# Side-chain swaps in a minibinder against a Listeria helix-turn-helix protein

The target is a helix-turn-helix protein from Listeria.

Target sequence: MAQRQGFTIITNRVIDDEQLKGADKLVFMAICRYAHNKTRKCHPSRETLMKKAGVSKKPFQTSLTTLEARGYICIERRTSNGLKLSNEYTVMG

Starting binder sequence: QSPAERRSFAERIAAQRRFAADAARLMRENPGSSLRVLGEIPLIDENGQPDGVVLEMADPESSPETVRRYRRVAALARQLFTPREALALLAELQ

Predicted complex (target, then binder):
């Protein structure tokens, strides 16, 4: 069976950012893979993103911090009845 | 286009290709990642300037329906889309 495909849009701002490390790029593209094309939002678990990007917990958290600080994603924590749900990620560019 | 504008266009395209090649290398060198880069398709704004790129990626979790829709985007993008047009086409995949 043919390997499945997906697309993501990468802006010039991301392309030009020489401060992004390899793990940052892998994490960002994993988030983009799940983002809804209209809303640019998604709710994958941390484990799902880590597995898709192929990065372990500590580099993953560092990359999320870097991506958020540089304005490429917004991260919103979610809870329901006091239980922590997966984060909501919004791709900003 | 003036000679300076042609150089700027080529430099932007080269930067996009370099980014895609680096992403492909990172994914190959990181066997834990399930993503692979298959290609890149430049996006061109209304002023004829490169404004981003669509990365074509292999992902085992994509449905056959999603793959068919994405192949249409790739075929149309060979005509050099604007970012707005690319987003509109991708929105129909959801």
């Amino acid at each position: 069976m043919a390997q499945r495909q997906g697309f993501t849009i990468i802006t010039n701002r991301v392309i030009d950012d020489e401060q992004l490390k390899g793990a940052d790029k892998l994490v960002f593209m994993a988030i983009c893979r799940y983002a809804h094309n209209k809303t640019r939002k998604c709710h994958p678990s941390r484990e799902t993103l880590m597995k898709k990007a192929g990065v372990s917990k500590k580099p993953f958290q560092t990359s999320l911090t870097t991506l958020e600080a540089r304005g490429y994603i917004c991260i919103e924590r979610r809870t329901s009845n006091g239980l922590k749900l997966s984060n909501e990620y919004t791709v900003m560019g | 286009q003036s000679p300076a504008e042609r150089r700027s266009f080529a430099e932007r395209i080269a930067a996009q290709r370099r980014f895609a090649a680096d992403a492909a290398r990172l994914m190959r060198e990181n066997p834990g990642s399930s993503l692979r880069v298959l290609g890149e398709i430049p996006l061109i704004d209304e002023n004829g300037q490169p404004d981003g790129v669509v990365l074509e990626m292999a992902d085992p979790e994509s449905s056959p329906e999603t793959v068919r829709r994405y192949r249409r985007v790739a075929a149309l993008a060979r005509q050099l889309f604007t970012p707005r047009e690319a987003l509109a086409l991708l929105a129909e995949l959801q």

Every structure and binding outcome here is a computational prediction, and none comes from an experiment.

## Phe19Leu/Leu26Asn

In the binder's first helix, Phe19 rests against the target's Ile10, Val14, Ile15 and Lys25, and Leu26 against the target's Gly22, Lys25 and Leu26. What follows when they become leucine and asparagine?

Prediction: The mutant ranks far worse than the starting design, which is retained. No reliable binding pose emerges. Shrinking one hydrophobic side chain and making the other polar probably strips the helix of nonpolar surface it needs.

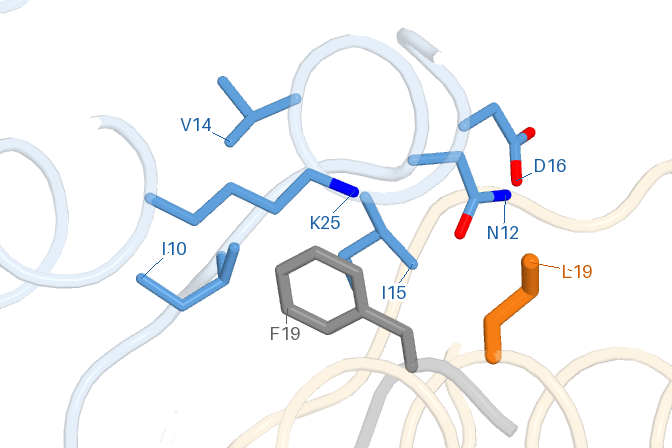
Phe19Leu is shown with the old side chain in gray, the new one in orange and target residues, including Ile10, Val14, Ile15 and Lys25, in blue. Only one of the repeated predictions is pictured each time, with dashes for its possible hydrogen bonds; the text goes by what most predictions agree on, which may be fewer bonds.

## Arg12Val/Met57His

Arg12, in the binder's first helix, touches the target's Asn12 and forms a salt bridge with its Asp16. Met57, in the binder's second strand, pairs backbones with target Gly6 and contacts target Thr8. How do valine and histidine compare?

Prediction: Predicted affinity decreases, and the starting design stays. Val12 only grazes target Asn12 and cannot make the salt bridge, a plausible cost. His57 keeps the backbone bond and touches target Gly6, Phe7 and Thr8, but binder Val53 loses its packing against target Ile10.

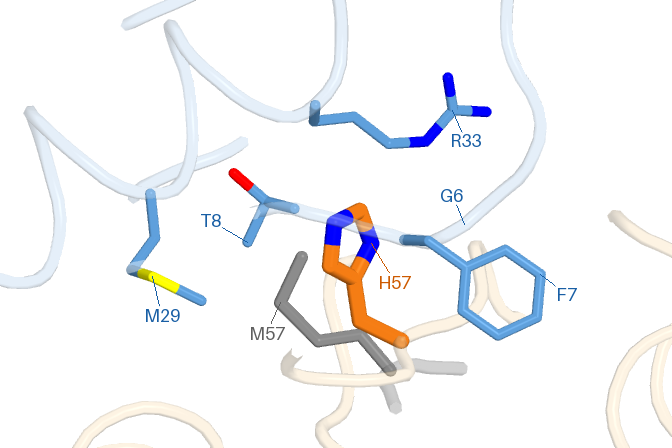
Met57His appears with target residues Gly6, Phe7, Thr8, Met29 and Arg33.

## Ala58Leu/Glu61Tyr

Binder Ala58, in the second strand, touches the target's Gln3. In the following loop, Glu61 hydrogen-bonds to target Tyr34 and pairs its charge with target Lys52. What do leucine and tyrosine do here?

Prediction: The pair is computed to be unfavorable and is dropped. Neither new residue holds a lasting target contact, and binder Asp59 loses its salt bridge to target Arg33. Lost charge pairing may explain the decline.

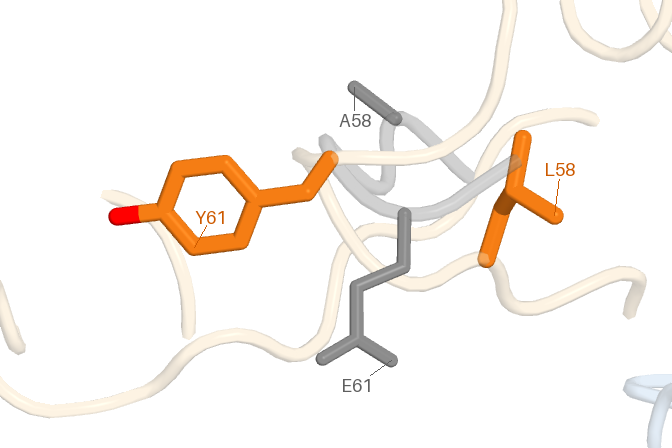
Glu61Tyr and Ala58Leu are shown with the old binder overlaid on the new pose and no target residue near enough to draw.

## Ala23Met/Ser62Asp

Ala23, in the binder's first helix, touches target Met29, while the binder's loop residue Ser62 hydrogen-bonds with target Arg4 and Gln5. What comes of a longer side chain at 23 and a negative charge at 62?

Prediction: The mutant ranks about the same, so neither swap is kept. Met23 adds contact with target Lys25, and Asp62 forms salt bridges with target Arg4 and Arg33. Losses elsewhere, including the contact between binder Leu26 and target Leu26, may offset these gains.

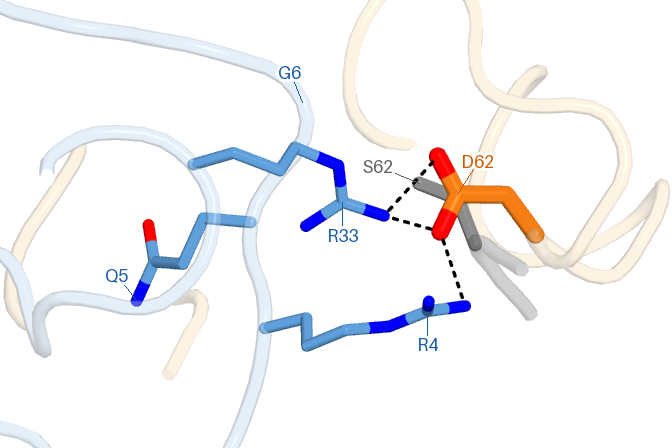
Ser62Asp is drawn with the target's Arg4, Gln5, Gly6 and Arg33.

## Ile44Leu/Glu56Leu

Ile44, in the binder's first strand, has no consistent target contact. Glu56, in its second strand, hydrogen-bonds to target Gln5 and lies against target Phe7. How does leucine at both positions fare?

Prediction: The predicted effect is positive, and this mutant becomes the best design so far. Leu44 still makes no regular contact, while Leu56 gives up the hydrogen bond but stays on target Phe7. Binder Glu61 gains a salt bridge with target Arg4. Leucine probably suits the aromatic ring better than a carboxylate does, though either swap could be responsible.

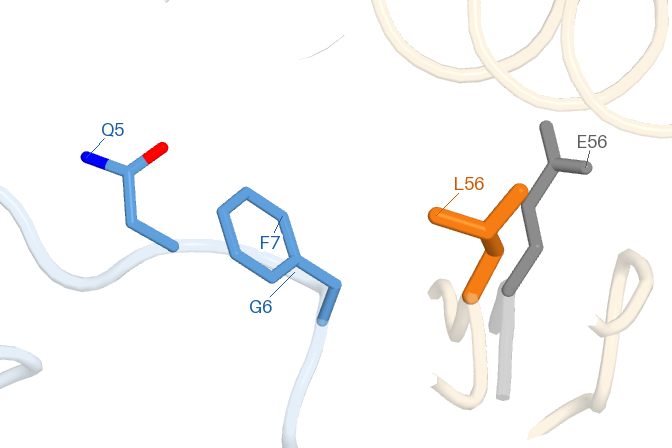
Glu56Leu is shown beside target residues Gln5, Gly6 and Phe7.

## Gln16Met/Asp51Val

Gln16, in the binder's first helix, only brushes the target's Asn12 and Ile15. Asp51, in its second strand, just reaches the same Asn12. What happens when both become nonpolar?

Prediction: Predicted affinity is essentially unchanged, and the swaps are set aside. Met16 settles against target Ile15. Val51 makes a backbone hydrogen bond with target Asn12 as binder Gly52 loses its own, so one bond may simply replace another.

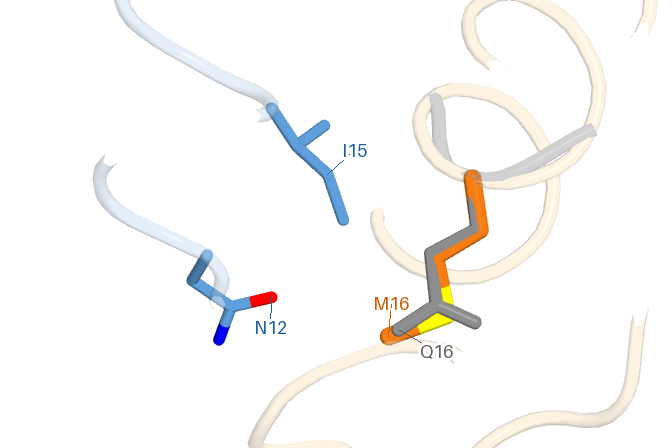
Gln16Met appears with the target's Asn12 and Ile15.

## Phe19Trp/Val53Met

Binder Phe19 sits against the target's Ile10, Val14, Ile15 and Lys25. Val53, in the binder's second strand, pairs backbones with target Ile10 and touches both of those isoleucines. What is the effect of enlarging the two side chains?

Prediction: The swaps are predicted to stabilize the complex, and they join Leu44 and Leu56 in the best design so far. Trp19 keeps the old partners and also reaches target Met29, while Met53 preserves valine's contacts. Fuller coverage of this hydrophobic patch is a likely reason, although the two contributions cannot be separated.

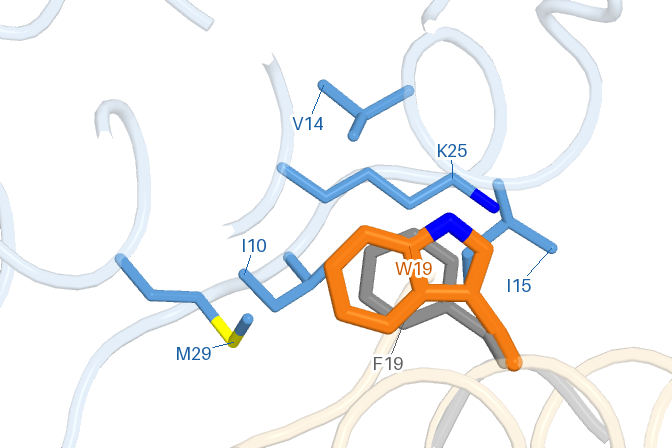
Phe19Trp is drawn among target residues Ile10, Val14, Ile15, Lys25 and Met29.

## Gln16Met/Ala23Met

Along the binder's first helix, Gln16 skims target Asn12 and Ile15, and Ala23 meets target Met29. How does methionine at both sites compare?

Prediction: The pair is computed to be roughly neutral and is not adopted. Met16 contacts target Ile15, and Met23 spreads over target Lys25, Leu26 and Met29. However, binder Asp22 loses its salt bridge to target Lys25, and binder Leu26 loses packing. Met23 seems to take over surface its neighbors already cover.

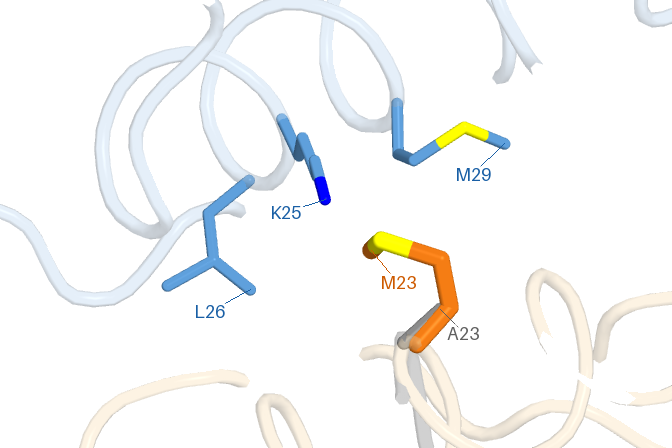
Ala23Met is shown with the target's Lys25, Leu26 and Met29.

## Arg12Gln/Asn30Met

Binder Arg12 hydrogen-bonds to target Asn12 and pairs with target Asp16. Asn30, in the loop after the binder's first helix, touches target Leu26 and hydrogen-bonds to the backbone of target Ala53 and Gly54. What do glutamine and methionine bring?

Prediction: Predicted affinity decreases sharply, and the mutant is discarded. It cannot be placed on the target with confidence. Glutamine lacks arginine's charge and methionine lacks asparagine's amide, so polar anchors at both ends of the helix are probably lost.

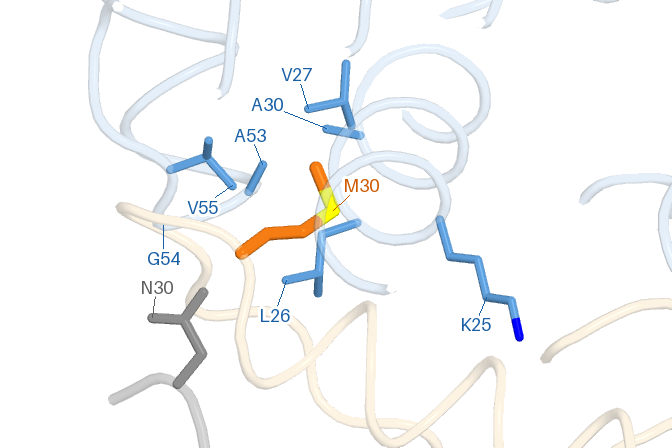
Asn30Met, with the mutant overlaid on the earlier design's pose, is shown near target Leu26, Ala53 and Gly54.

## Gln16Met/Tyr70Leu

Binder Gln16 lightly touches target Asn12 and Ile15, while Tyr70, in the binder's second helix, lies over target Gly6 and Phe7. Where do methionine and leucine leave the ranking?

Prediction: The mutant ranks about level with the best design so far, which stays. Met16 remains marginal here. Leu70 keeps target Gly6 but loses target Phe7, and binder Glu61 gains a hydrogen bond to target Tyr34. The ring at 70 appears dispensable.

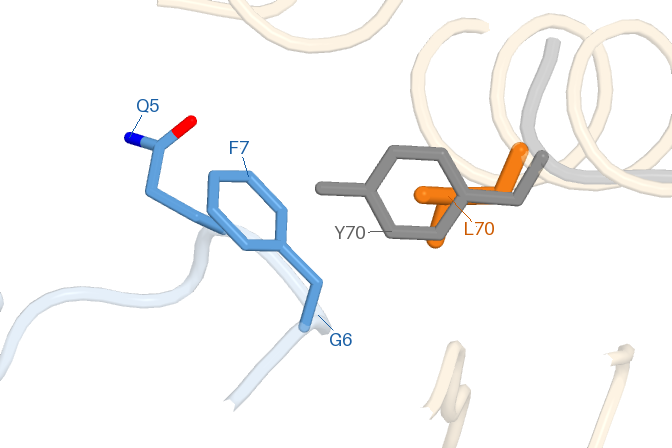
Tyr70Leu appears beside target residues Gln5, Gly6 and Phe7.

## Ala23Met/Tyr70Leu

Binder Ala23 contacts target Met29, and binder Tyr70 contacts target Gly6 and Phe7. What happens when leucine at 70 comes with methionine at 23?

Prediction: The predicted effect is negligible, and neither swap is carried forward. Leu70 again touches only target Gly6. Met23 reaches target Lys25 while binder Asp22 loses its salt bridge to that lysine, which again suggests an even trade.

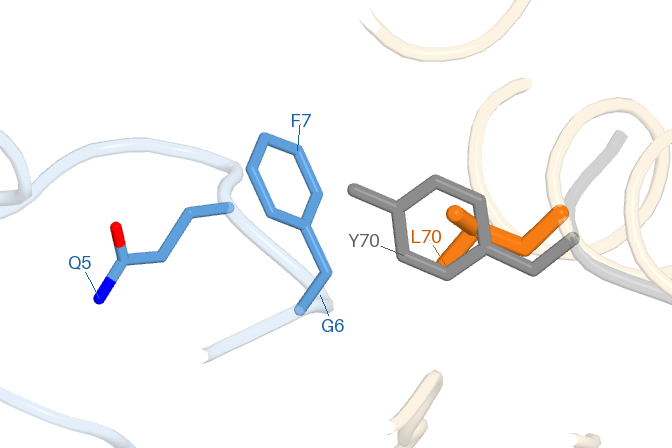
Tyr70Leu is drawn in this mutant with the target's Gln5, Gly6 and Phe7.

## Asp51Val/Ser62Asp

The binder's strand residue Asp51 grazes target Asn12, and its loop residue Ser62 now just reaches target Arg33. What results from removing a negative charge at one site and adding one at the other?

Prediction: Predicted affinity hardly moves, so the best design so far stands. Val51 pairs backbones with target Asn12, and Asp62 forms salt bridges with target Arg4 and Arg33. Binder Glu61 loses its bridge to that Arg4, and binder Met57 its backbone bond to target Gly6. The loop's acidic residues may be competing for partners.

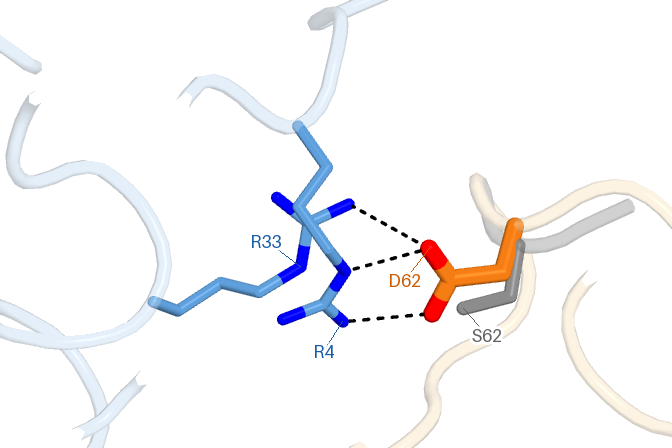
Ser62Asp is shown with target residues Arg4 and Arg33.

## Trp19Ile/Ser33Tyr

Binder Trp19 covers the target's Ile10, Val14, Ile15, Lys25 and Met29. Ser33, in a binder loop, hydrogen-bonds to the backbone of target Lys52. How do isoleucine and tyrosine fare?

Prediction: This combination is computed to be strongly unfavorable and is rejected. Ile19 touches target Asn12, Ile15 and Asp16, leaving most of the hydrophobic patch. Tyr33 bonds to the backbone of target Leu26 and touches target Lys52 and Ala53, while binder Arg12 loses its contacts. The helix seems to shift, perhaps through lost bulk at 19, added bulk at 33, or both.

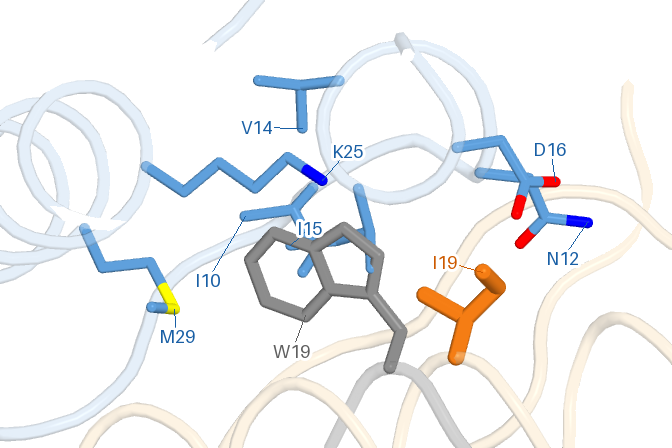
Trp19Ile appears among target residues including Ile10, Asn12, Ile15, Asp16 and Met29.

## Leu35Met/Leu43Gly

The binder's loop residue Leu35 nestles among target Met29, Ala30, Arg33 and Lys52. Leu43, in the binder's first strand, touches target Ile9. What follows from methionine and glycine in their places?

Prediction: The swaps are predicted to destabilize the complex severely and are not kept. With no dependable pose, new contacts are unknown. Glycine removes a side chain and tends to weaken strands, and methionine may fit leucine's niche less well.

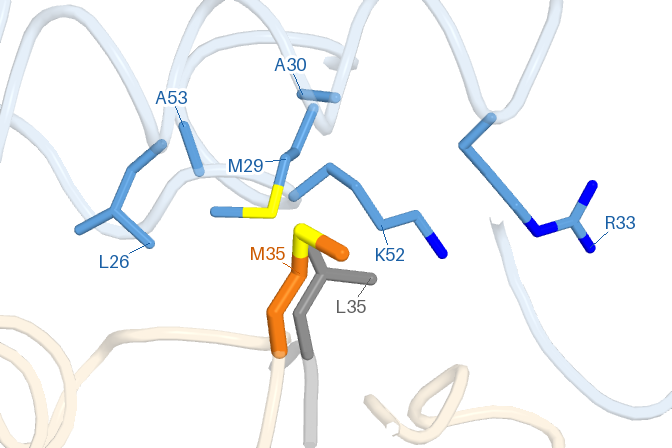
Leu35Met is drawn with target residues including Met29, Ala30, Arg33 and Lys52.

## Ser34Ala/Leu56Trp

Ser34, in a binder loop, shares a backbone hydrogen bond with target Lys52, and binder Leu56 leans on target Phe7. What is the effect of alanine and tryptophan?

Prediction: The mutant ranks worse and is dropped. Ala34 keeps the backbone bond and packs against target Lys52, Trp56 stays on target Phe7, and binder Leu55 loses touch with target Met29. These modest changes do not clearly explain the result.

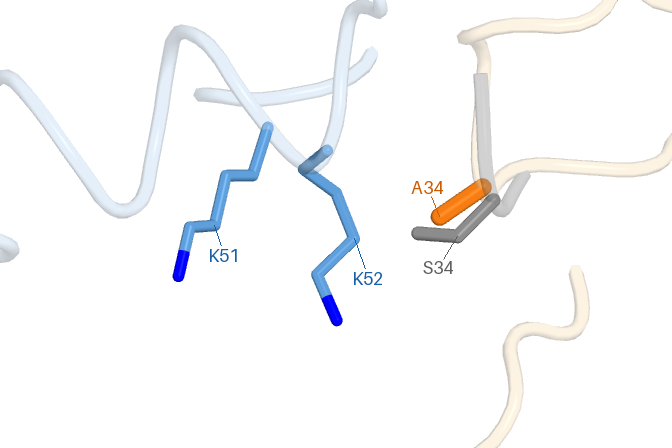
Ser34Ala is shown beside the target's Lys51 and Lys52.

## Asn30Val/Leu55Trp

Binder Asn30 hydrogen-bonds to the backbone of target Ala53 and Gly54. Leu55, in the binder's second strand, pairs backbones with target Thr8 and contacts target Ile10 and Met29. How do valine and tryptophan compare?

Prediction: The predicted effect is strongly negative, leaving the best design so far unchanged. No convincing bound arrangement is found. Valine's side chain cannot form asparagine's hydrogen bonds, and tryptophan may be too large for position 55.

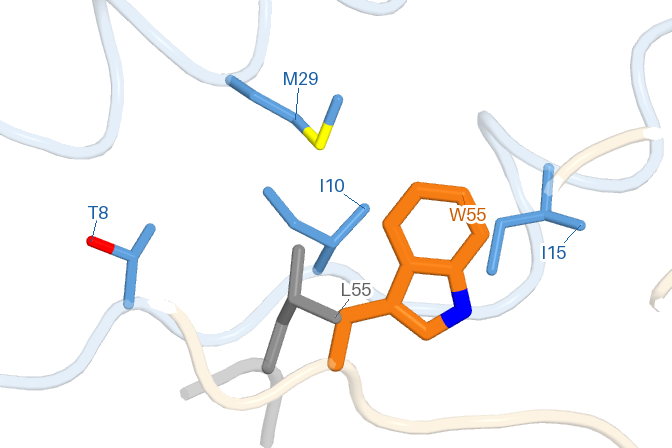
Leu55Trp appears with target residues Thr8, Ile10, Ile15 and Met29.

## Leu55Phe/Leu56Trp

On the binder's second strand, Leu55 faces target Ile10 and Met29, and Leu56 faces target Phe7. What happens when both become aromatic?

Prediction: Predicted affinity decreases steeply, so both leucines stay. The new residues keep the same partners, but binder Ala23 loses target Met29 and binder Arg12 loses its hydrogen bond to target Asn12. Crowding is possible, though the contacts alone do not account for so large a drop.

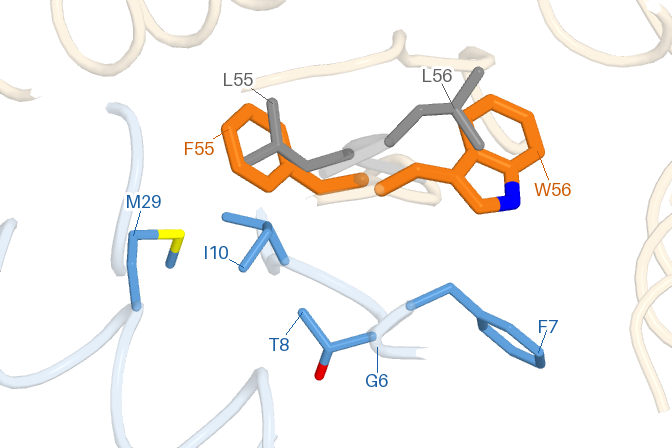
Leu55Phe and Leu56Trp are drawn with the target's Gly6, Phe7, Thr8, Ile10 and Met29.

## Met53Arg/Tyr70Met

Binder Met53 pairs backbones with target Ile10 and lies against target Ile10 and Ile15. Binder Tyr70 covers target Gly6 and Phe7. What do arginine and methionine do here?

Prediction: The mutant ranks far worse and is set aside, its position on the target uncertain. Since position 70 tolerates leucine, the likelier cause is arginine's charge against the target's isoleucines, though that swap is not tested alone.

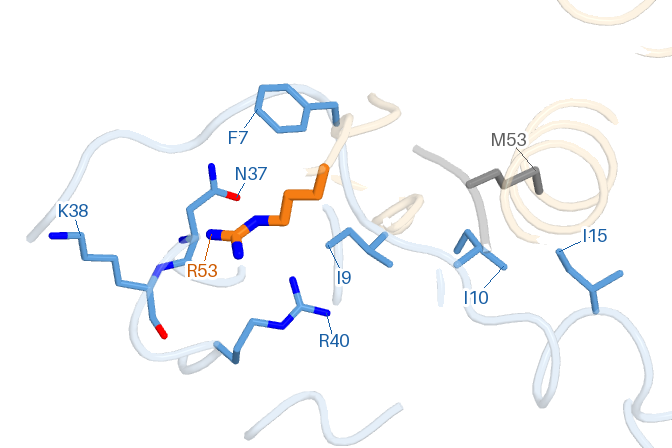
Met53Arg, with the mutant overlaid on the earlier design's pose, is shown with target residues including Ile9, Ile10 and Ile15.

## Phe19Trp/Ile44Leu/Val53Met/Glu56Leu

The best design overall carries these four swaps. It ranks far better than the starting design, and its interface is predicted with confidence.

Final binder sequence: QSPAERRSFAERIAAQRRWAADAARLMRENPGSSLRVLGEIPLLDENGQPDGMVLLMADPESSPETVRRYRRVAALARQLFTPREALALLAELQ

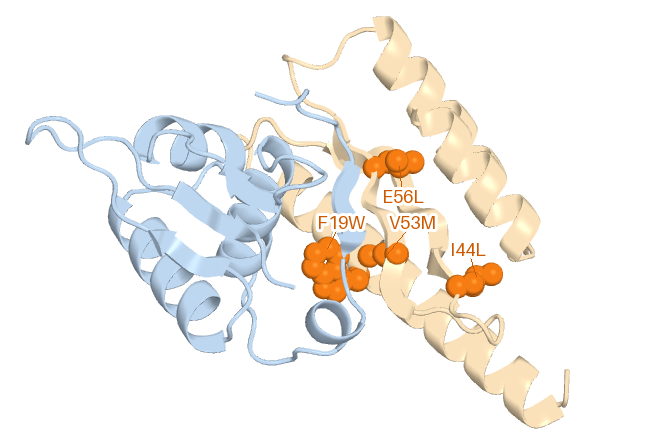
The whole final complex is shown with the target in pale blue, the binder in pale orange and the side chains that differ from the start as orange spheres.

## What the predictions favor for this target

The predictions favor a binder strand whose backbone at 53, 55 and 57 pairs with the target's Ile10, Thr8 and Gly6. Its preferred side chains are nonpolar and nonaromatic: methionine at 53 and 57, and leucine at 55 and 56. Beside it, the first helix does best with a large aromatic residue at 19, spanning the target's Ile10, Val14, Ile15, Lys25 and Met29. Binder leucines at 26, 35 and 43 extend the hydrophobic contact.

Around this core, the favored binder keeps Arg12 for target Asp16, Asn30 for the backbone of target Ala53 and Gly54, and acidic residues at 59 and 61 for target Arg4, Arg33 and Lys52. Methionine at binder position 16 or 23, valine at 51, aspartate at 62 and leucine at 70 bring no clear predicted gain.

Because the swaps come in pairs, lessons about single positions remain inferences. Within that limit, the predictions argue against shrinking residue 19, placing a charge at 53, putting bulky rings at 55 or 56, stripping hydrophobic side chains from 26 or 43, and removing the polar anchors at 12, 30 and 61.